The target was the zinc uptake regulation protein of Mycobacterium tuberculosis.

Target sequence: MSAAGVRSTRQRAAISTLLETLDDFRSAQELHDELRRRGENIGLTTVYRTLQSMASSGLVDTLHTDTGESVYRRCSEHHHHHLVCRSCGSTIEVGDHEVEAWAAEVATKHGFSDVSHTIEIFGTCSDCRS

Starting binder sequence: NRERRRRLFRDIVRDFGAYVRGFPDEERRRLYREFIRDAREEEDFYGDFRIDQEFYREDGDLVFVVFIDGERLVEIR

Predicted complex (target, then binder):
Amino acid sequence: MSAAGVRSTRQRAAISTLLETLDDFRSAQELHDELRRRGENIGLTTVYRTLQSMASSGLVDTLHTDTGESVYRRCSEHHHHHLVCRSCGSTIEVGDHEVEAWAAEVATKHGFSDVSHTIEIFGTCSDCRS
Amino acid sequence: NRERRRRLFRDIVRDFGAYVRGFPDEERRRLYREFIRDAREEEDFYGDFRIDQEFYREDGDLVFVVFIDGERLVEIR
């Protein structure tokens, strides 16, 4: 993985983590200000680009205000994926863009529209394994 | 794809323009310059673009113009 790819992955993760702590829509500028306050050195145009990429991939919700400014929120999609430990019940919320693409492809192949899904993956967490 | 990145940047500039529209002209100038500086520093994404900016006044309004490779990309009033 290139240095650019590592940097982009870290920047995306930081923006995603911030969005998970917020309940309402925020502009890219508001998110940039908060990232800076938390010590993240991410440029404003990078925040804009990352948010638009995440929105186009369905990972965040977006809308335009009356002034035309875009605002973003953590995805409240019904596409919640959970990794669940059989032994202790520990649950990790996971995202998998490939699963979403597969579900959409299957739906289209069979002529379905307006689809949704949930996926739970059961296993044994590291704490419950010896 | 260079054309897709060009269109994406245009959309980002428009969105930023909407954000700064309510600011005084001197603050808008500073924010636009900072915005373009940040874009130029994104070499992985914009390093193959020559990004330029200009300001001028039209009917008393500050107008901001962005160019890529000498071609007008977008004009923000």
């Amino acid at each position: 993985m290139s240095a650019a790819g590592v940097r982009s992955t870290r920047q995306r993760a930081a923006i995603s983590t911030l969005l998970e702590t917020l309940d309402d829509f925020r502009s890219a500028q508001e998110l940039h200000d908060e990232l800076r306050r938390r010590g993240e050195n991410i440029g404003l145009t990078t925040v804009y680009r990352t948010l638009q990429s995440m929105a186009s991939s369905g990972l965040v919700d977006t809308l335009h205000t009356d002034t035309g400014e875009s605002v973003y929120r953590r995805c409240s999609e019904h596409h919640h994926h959970h990794l669940v430990c059989r032994s202790c019940g520990s649950t990790i919320e996971v995202g998998d863009h490939e699963v979403e693409a597969w579900a959409a492809e299957v739906a289209t192949k069979h002529g379905f529209s307006d689809v949704s899904h949930t996926i739970e993956i059961f296993g044994t967490c590291s704490d419950c394994r010896s | 794809n260079r054309e897709r990145r060009r269109r994406l940047f245009r959309d980002i500039v428009r969105d930023f323009g909407a954000y700064v529209r309510g600011f005084p002209d001197e603050e808008r100038r500073r924010l636009y310059r900072e915005f373009i500086r940040d874009a130029r520093e994104e070499e992985d994404f914009y390093g193959d673009f020559r990004i330029d900016q200009e300001f001028y006044r039209e009917d008393g309004d500050l107008v901001f113009v962005v160019f890529i490779d000498g071609e007008r990309l977008v004009e923000i009033r």

Nothing here was measured; all structures and outcomes were computed predictions.

When p.Asp44Val was put into the binder, predicted affinity for the target held. In a binder loop, Asp44 had rested against target Ala4 and formed a salt bridge with target Arg7. Valine cannot keep that charge pair, but the variant could not be placed reliably, so contacts did not explain the tolerance. The starting design remained the running best.

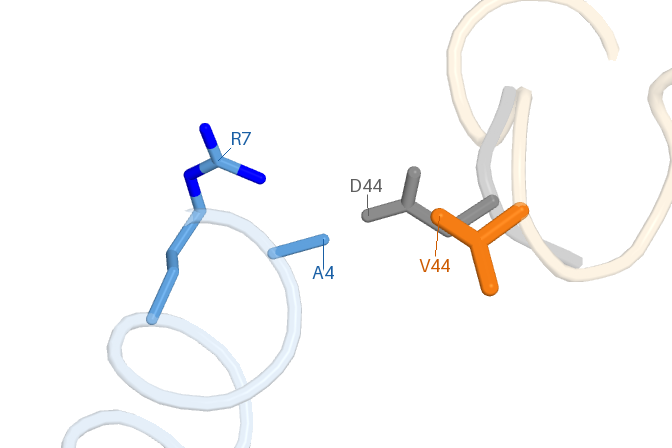
The site of p.Asp44Val, with the old side chain in gray, the new one in orange, and target Ala4 and Arg7 in blue. In every panel, a dashed line is a polar contact in that particular model; the discussion ignores those that don't recur across predictions.

For this binder, p.Asp15Ala with p.Asp61Arg probably hindered predicted binding. Asp15, in the binder's first helix, had lain against target Tyr48 and Ser70 and hydrogen-bonded to the serine's side chain and backbone, whereas Asp61, in the second strand, had no stable contact. The new pose was uncertain, but losing the Asp15 carboxylate seemed the likelier cost. Neither mutation was kept.

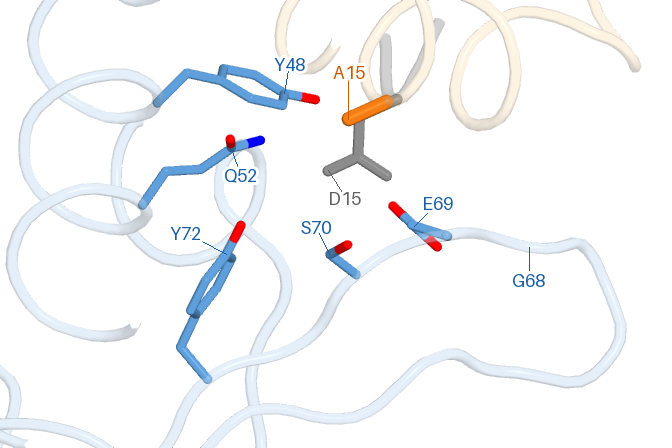
Binder p.Asp15Ala with target Tyr48, Glu69, Ser70 and Tyr72.

With p.Ile12Met, p.Tyr19His and p.Phe45Asp in place, predicted binding fell. In the first helix, binder Ile12 had contacted target Tyr48 and Arg49, and binder Tyr19 had met target Gln29 and Glu69. The binder's loop residue Phe45 had also leaned on Arg49. Disturbed packing was a plausible cause, but the discarded variant gave no dependable pose and isolated no single mutation.

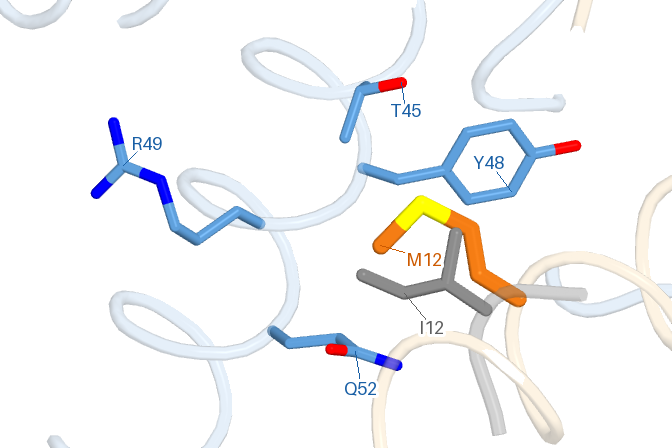
Binder p.Ile12Met with target Thr45, Tyr48, Arg49 and Gln52.

When p.Phe16Tyr was introduced, predicted affinity stayed about the same. Either ring at this first-helix position sat against target Leu44 and Tyr48, suggesting that the added hydroxyl offered little by itself. Elsewhere, binder Asp15 gained a hydrogen bond to Tyr48, while binder Arg21 lost its bond to the backbone of target Thr67. The running best was unchanged.

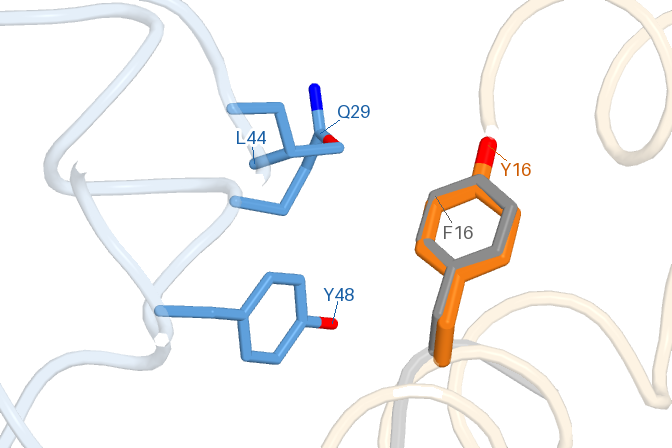
Binder p.Phe16Tyr with target Gln29, Leu44 and Tyr48.

The combination of p.Asp15Ala, p.Tyr19His and p.Asp38Ser was predicted to hinder binding. Asp38, in the binder's second helix, had only grazed target Leu44 and Thr45, while binder Asp15 and Tyr19 had been more closely engaged. Loss of the Asp15 hydrogen bonds was again a candidate cause, although no reliable pose emerged. The variant was dropped.

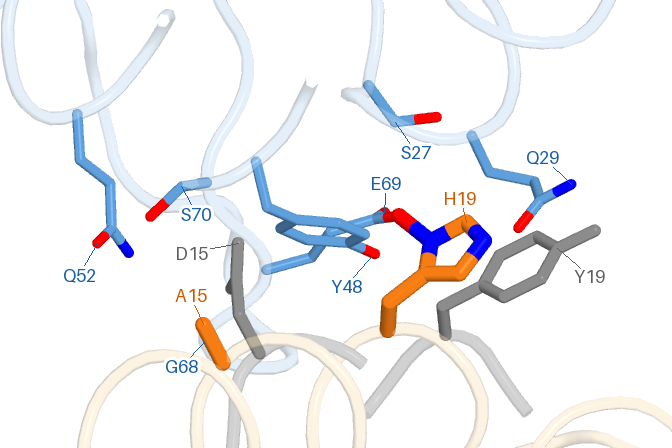
Binder p.Tyr19His and p.Asp15Ala with target Gln29, Tyr48, Glu69 and Ser70.

With p.Leu8Val, p.Ala18Gly and p.Asp38Ser in place, modelled binding stayed level. In the binder's first helix, Val8 kept only a glancing contact with target Gln52, and Gly18 exchanged alanine's packing against target Gly68 and Glu69 for a backbone hydrogen bond to target Thr67. Binder Ser38 hydrogen-bonded to target Leu44 and Thr45. Bonds lost by binder Asp15 and Arg21 may have offset these gains, and the variant was not adopted.

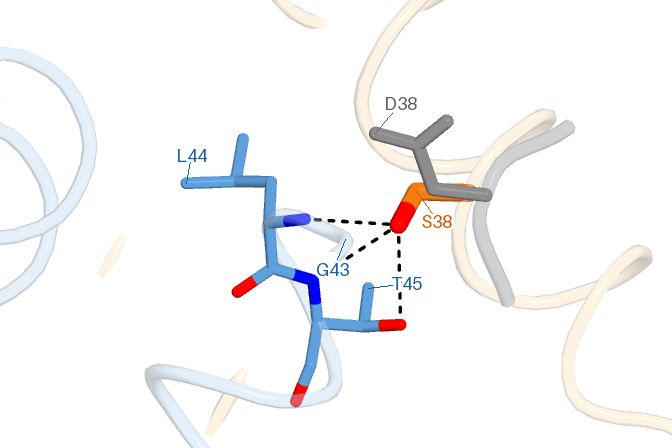
Binder p.Asp38Ser with target Gly43, Leu44 and Thr45.

When p.Phe16Tyr, p.Ala18Gly and p.Glu42Asp were put into the binder, predicted affinity rose sharply. Binder Tyr16 kept the ring contacts, and Gly18 again bonded to target Thr67. In the binder loop, Asp42 retained glutamate's hydrogen bond to target Thr46 and salt bridge with target Arg49, but no longer packed against Thr46. Binder Asp15 switched a hydrogen bond from the side chain of target Ser70 to target Tyr72. The shorter acid at position 42 may have held its partners with less loss of flexibility, but its effect was not isolated. All three mutations entered the running best.

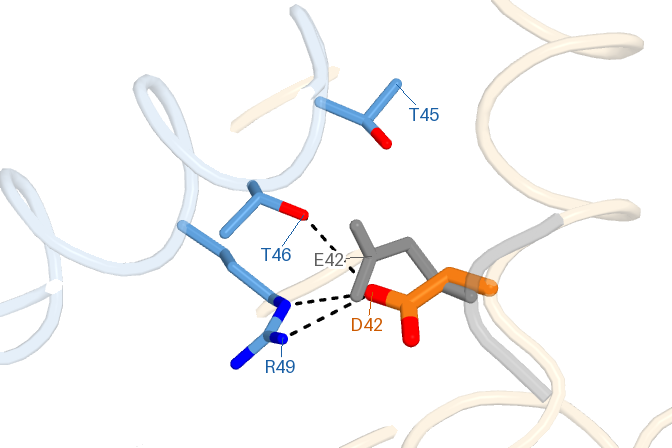
Binder p.Glu42Asp with target Thr45, Thr46 and Arg49.

For this binder, p.Asp38Ser alone helped predicted binding. Binder Asp38 had by now settled against target Gly43, Leu44 and Thr45, hydrogen-bonding to the Leu44 and Thr45 backbone and the Thr45 side chain. Serine packed less widely but preserved those bonds and also bonded to Thr45 through its own backbone. A small, neutral hydroxyl may have been easier to bury there than a carboxylate. The mutation was carried forward.

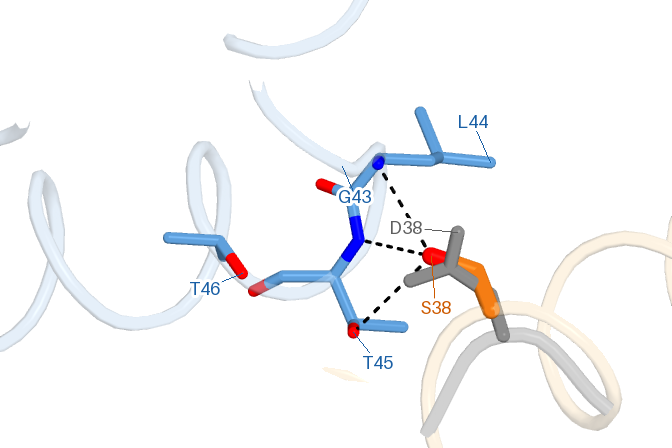
Binder p.Asp38Ser with target Gly43, Leu44, Thr45 and Thr46.

With p.Phe35Trp in place, predicted binding fell steeply. Phe35, in the binder's second helix, had nestled among target Leu44, Thr45 and Tyr48. The larger indole plausibly did not fit this space, although the pose was too uncertain to confirm a clash. Phenylalanine was retained.

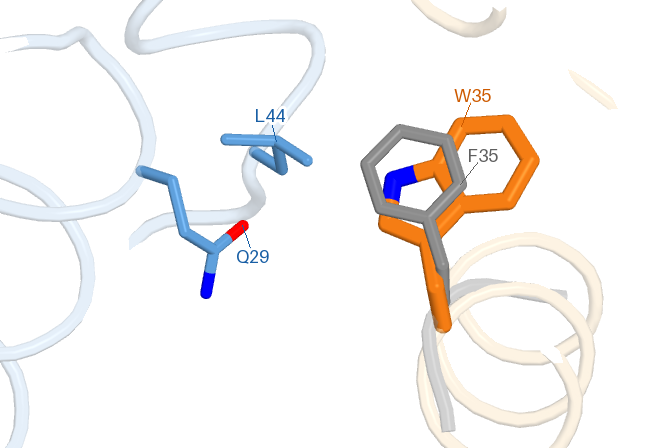
Binder p.Phe35Trp with target Gln29 and Leu44, the old binder overlaid on the new pose.

When p.Asn1Ser, p.Gly17Ala and p.Arg28Lys were introduced, predicted affinity rose slightly. These positions, at the binder's amino terminus and in its first and second helices, had no persistent target contact before or after. Alanine may have steadied the helix relative to glycine, but the contacts offered no clear explanation. The variant became the running best.

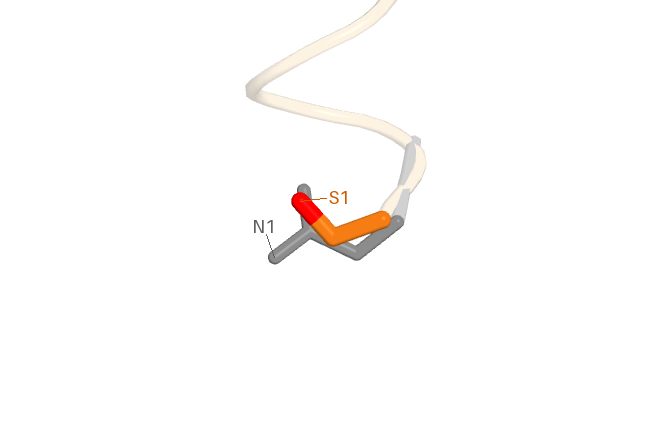
Binder p.Asn1Ser, with no target residue near enough to be drawn.

Together, p.Phe9Leu and p.Asp11Asn slightly helped modelled binding. In the binder's first helix, Phe9 had brushed target Thr45 and Asp11 had brushed target Gln52, and neither replacement engaged the target consistently. The contacts left the small gain unexplained, and both mutations were kept.

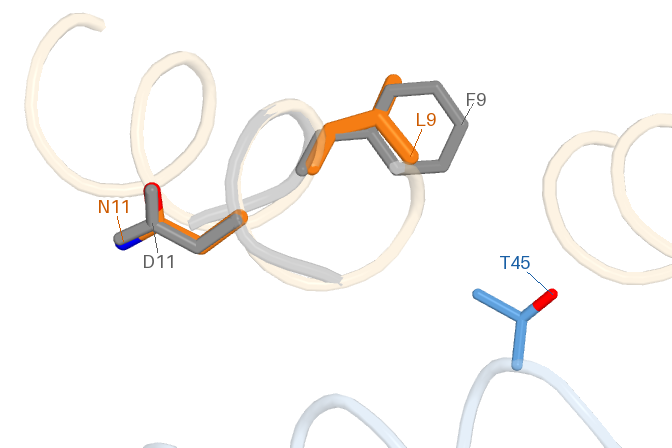
Binder p.Asp11Asn and p.Phe9Leu with target Thr45.

With p.Ala39Asn, p.Asp44Ile and p.Phe45Trp in place, predicted binding fell heavily. Ala39, in the binder's second helix, had sat against target Thr45 and bonded to it through the backbone. The mutations enlarged this residue and the ring beside target Arg49, and removed the charge paired with target Arg7. Crowding was possible, particularly as valine at binder position 44 had been tolerated, but no trustworthy pose was obtained. The variant was rejected.

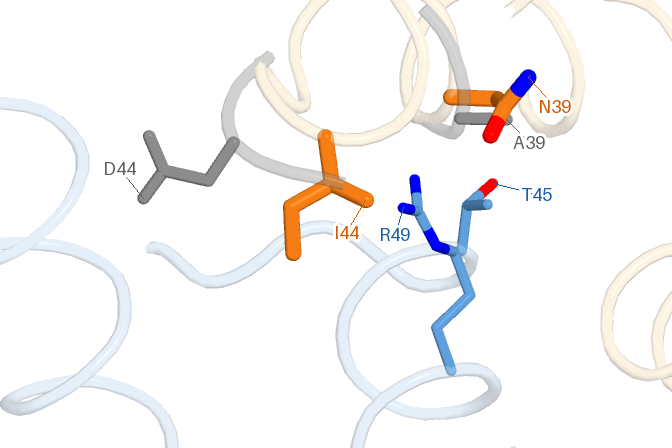
Binder p.Ala39Asn and p.Asp44Ile with target Thr45 and Arg49, the old binder overlaid on the new pose.

When p.Asp15Ile and p.Tyr19Asn were put into the binder, computed affinity dropped markedly. Binder Ile15 packed against target Tyr48, Gln52 and Ser70 but could not reproduce aspartate's hydrogen bonds to the Ser70 backbone and target Tyr72. Binder Asn19 bonded to Tyr48 but lost contact with target Gln29. The new contacts apparently did not make up for the old, and neither mutation was kept.

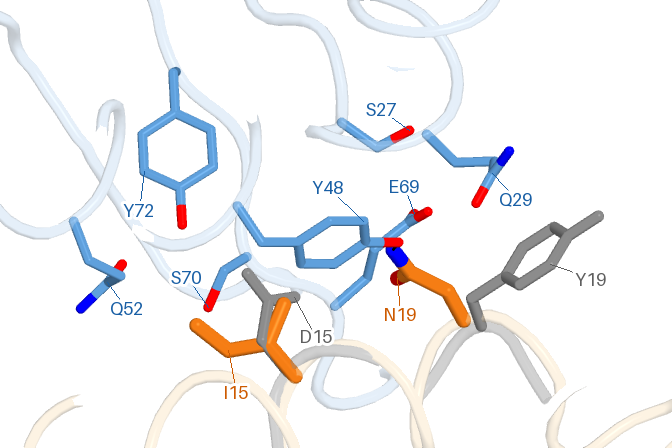
Binder p.Asp15Ile and p.Tyr19Asn with target Gln29, Tyr48, Glu69, Ser70 and Tyr72.

For this binder, p.Asp15Ala with p.Tyr19His greatly hindered predicted binding. Binder Ala15 touched only target Tyr48, without aspartate's hydrogen bonds, and binder His19 reached target Gln29 but no longer Glu69. The first helix thus appeared to lose its hold on the target strand carrying Glu69 and Ser70. The running best stood.

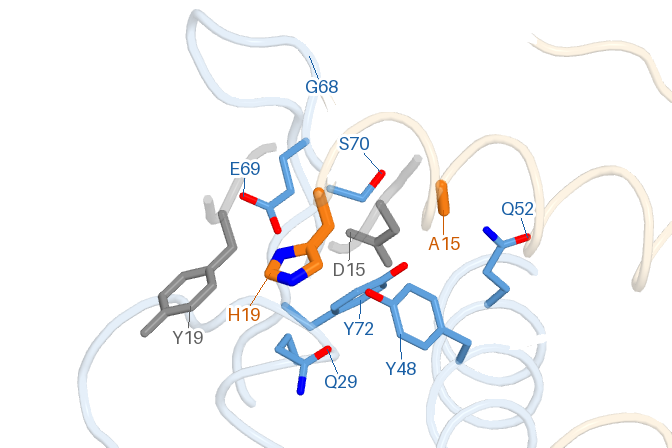
Binder p.Asp15Ala and p.Tyr19His with target Gln29, Tyr48, Glu69, Ser70 and Tyr72.

With p.Tyr19His and p.Ser38Asp in place, predicted binding stayed level. Alongside an intact Asp15, binder His19 kept contact with target Gln29 and Glu69 and added a hydrogen bond to the latter. Binder Asp38 matched serine's bonds to target Leu44 and Thr45 and packed more widely. Since serine had earlier outperformed aspartate, the mutations may have offset each other. Neither was carried forward.

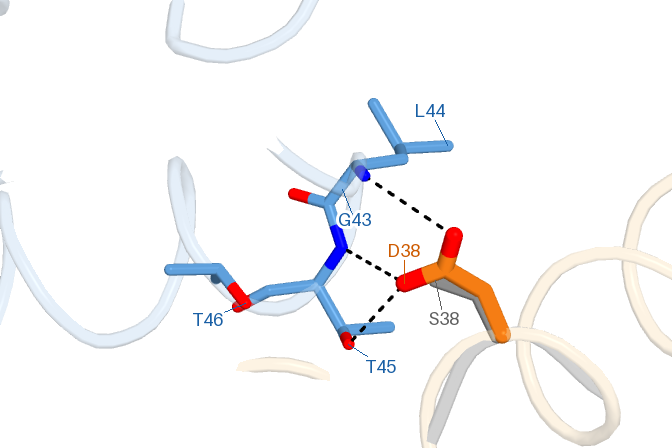
Binder p.Ser38Asp with target Gly43, Leu44, Thr45 and Thr46, the old binder overlaid on the new pose.

When p.Tyr16Phe, p.Arg21Asn and p.Asp44Gln were introduced, predicted affinity fell. Binder Phe16 still lay against target Leu44 and Tyr48, but the shorter Asn21, in the first helix, lost contact with target Thr67. Binder Gln44 touched target Ala4 and Arg7 without a salt bridge. Given the earlier tolerance of valine there, that bridge alone was an unconvincing explanation. The variant was set aside.

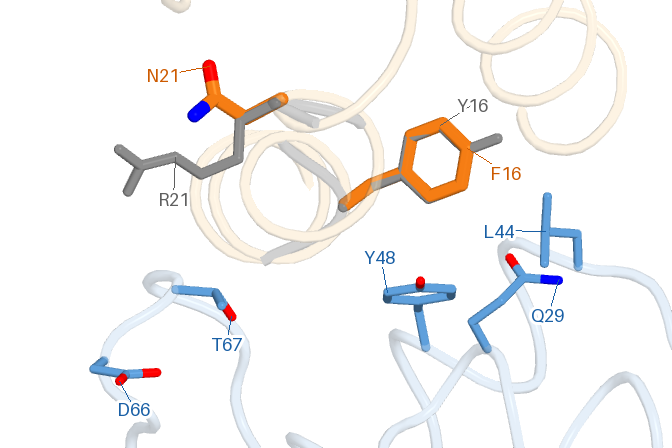
Binder p.Tyr16Phe and p.Arg21Asn with target Leu44, Tyr48, Asp66 and Thr67.

The pairing of p.Phe35Thr and p.Ala39Glu was predicted to hinder binding severely. Binder Thr35 lost the ring's contacts with target Thr45 and Tyr48 and met target His32 and Arg36 instead, while binder Glu39 spread across target Gly43, Leu44 and Thr45. The binder shifted, separating its Ile12 from target Arg49 and Gln52. A smaller residue beside a larger one may have spoiled the fit of the second helix, and neither was kept.

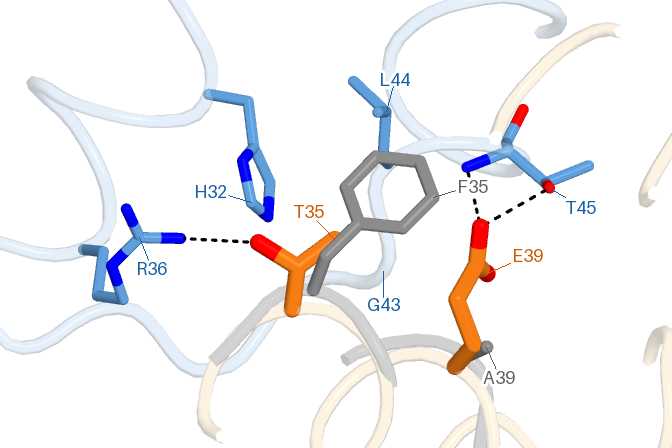
Binder p.Phe35Thr and p.Ala39Glu with target His32, Arg36, Leu44 and Thr45, the old binder overlaid on the new pose.

With p.Asp15Ala alone in place, predicted binding fell far below that of the running best. Alanine still touched target Tyr48 but gave up the hydrogen bonds to target Ser70 and Tyr72, and binder Tyr19, Arg21 and Tyr46 also lost contacts. Those bonds seemed to outweigh any repulsion between the aspartate and nearby target Glu69. This mutation could by itself account for the large loss seen when it was paired with p.Tyr19His, and Asp15 was retained.

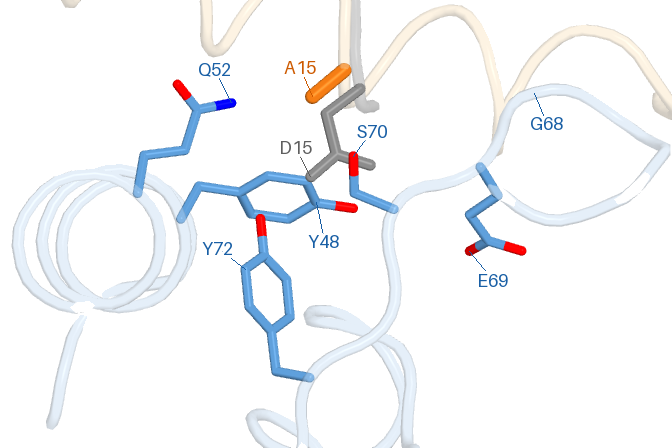
Binder p.Asp15Ala with target Tyr48, Glu69, Ser70 and Tyr72.

The best design overall carried p.Asn1Ser, p.Phe9Leu, p.Asp11Asn, p.Phe16Tyr, p.Gly17Ala, p.Ala18Gly, p.Arg28Lys, p.Asp38Ser and p.Glu42Asp. It was predicted to bind far better than the starting design, and its interface was modelled with confidence.

Final binder sequence: SRERRRRLLRNIVRDYAGYVRGFPDEEKRRLYREFIRSAREDEDFYGDFRIDQEFYREDGDLVFVVFIDGERLVEIR

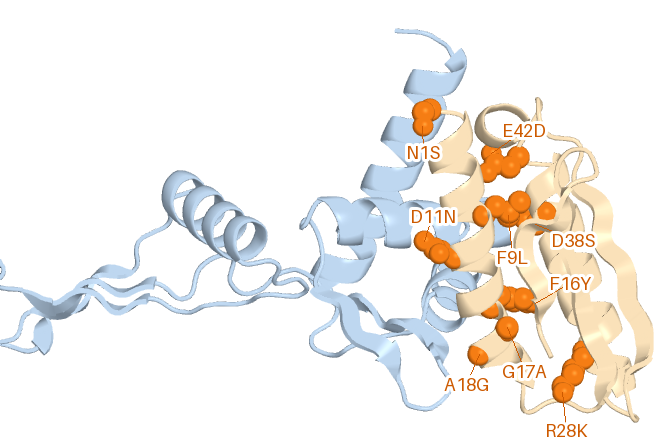
The whole final complex, with the target in pale blue, the binder in pale orange and side chains that differ from the start as orange spheres.

The predictions favored a binder whose first helix offered aspartate at position 15 to target Ser70 and Tyr72. Around it, they favored an aliphatic residue at position 12 and an aromatic ring at 16 against target Tyr48, with a polar ring at 19 against target Gln29 and Glu69. In the second helix, the target's Leu44 and Thr45 patch was best served by phenylalanine at 35 and small residues at 38 and 39, namely serine and alanine. In the loop, the favored design set acids at 42 and 44 opposite target Arg49 and Arg7, although the latter acid appeared less essential. Binder Tyr16, Gly18 and Asp42 were supported only as a group. The predictions argued most directly against removing the Asp15 carboxylate or enlarging Phe35 to tryptophan and, from combined mutations only, against shrinking position 35, enlarging position 39 or replacing Phe45.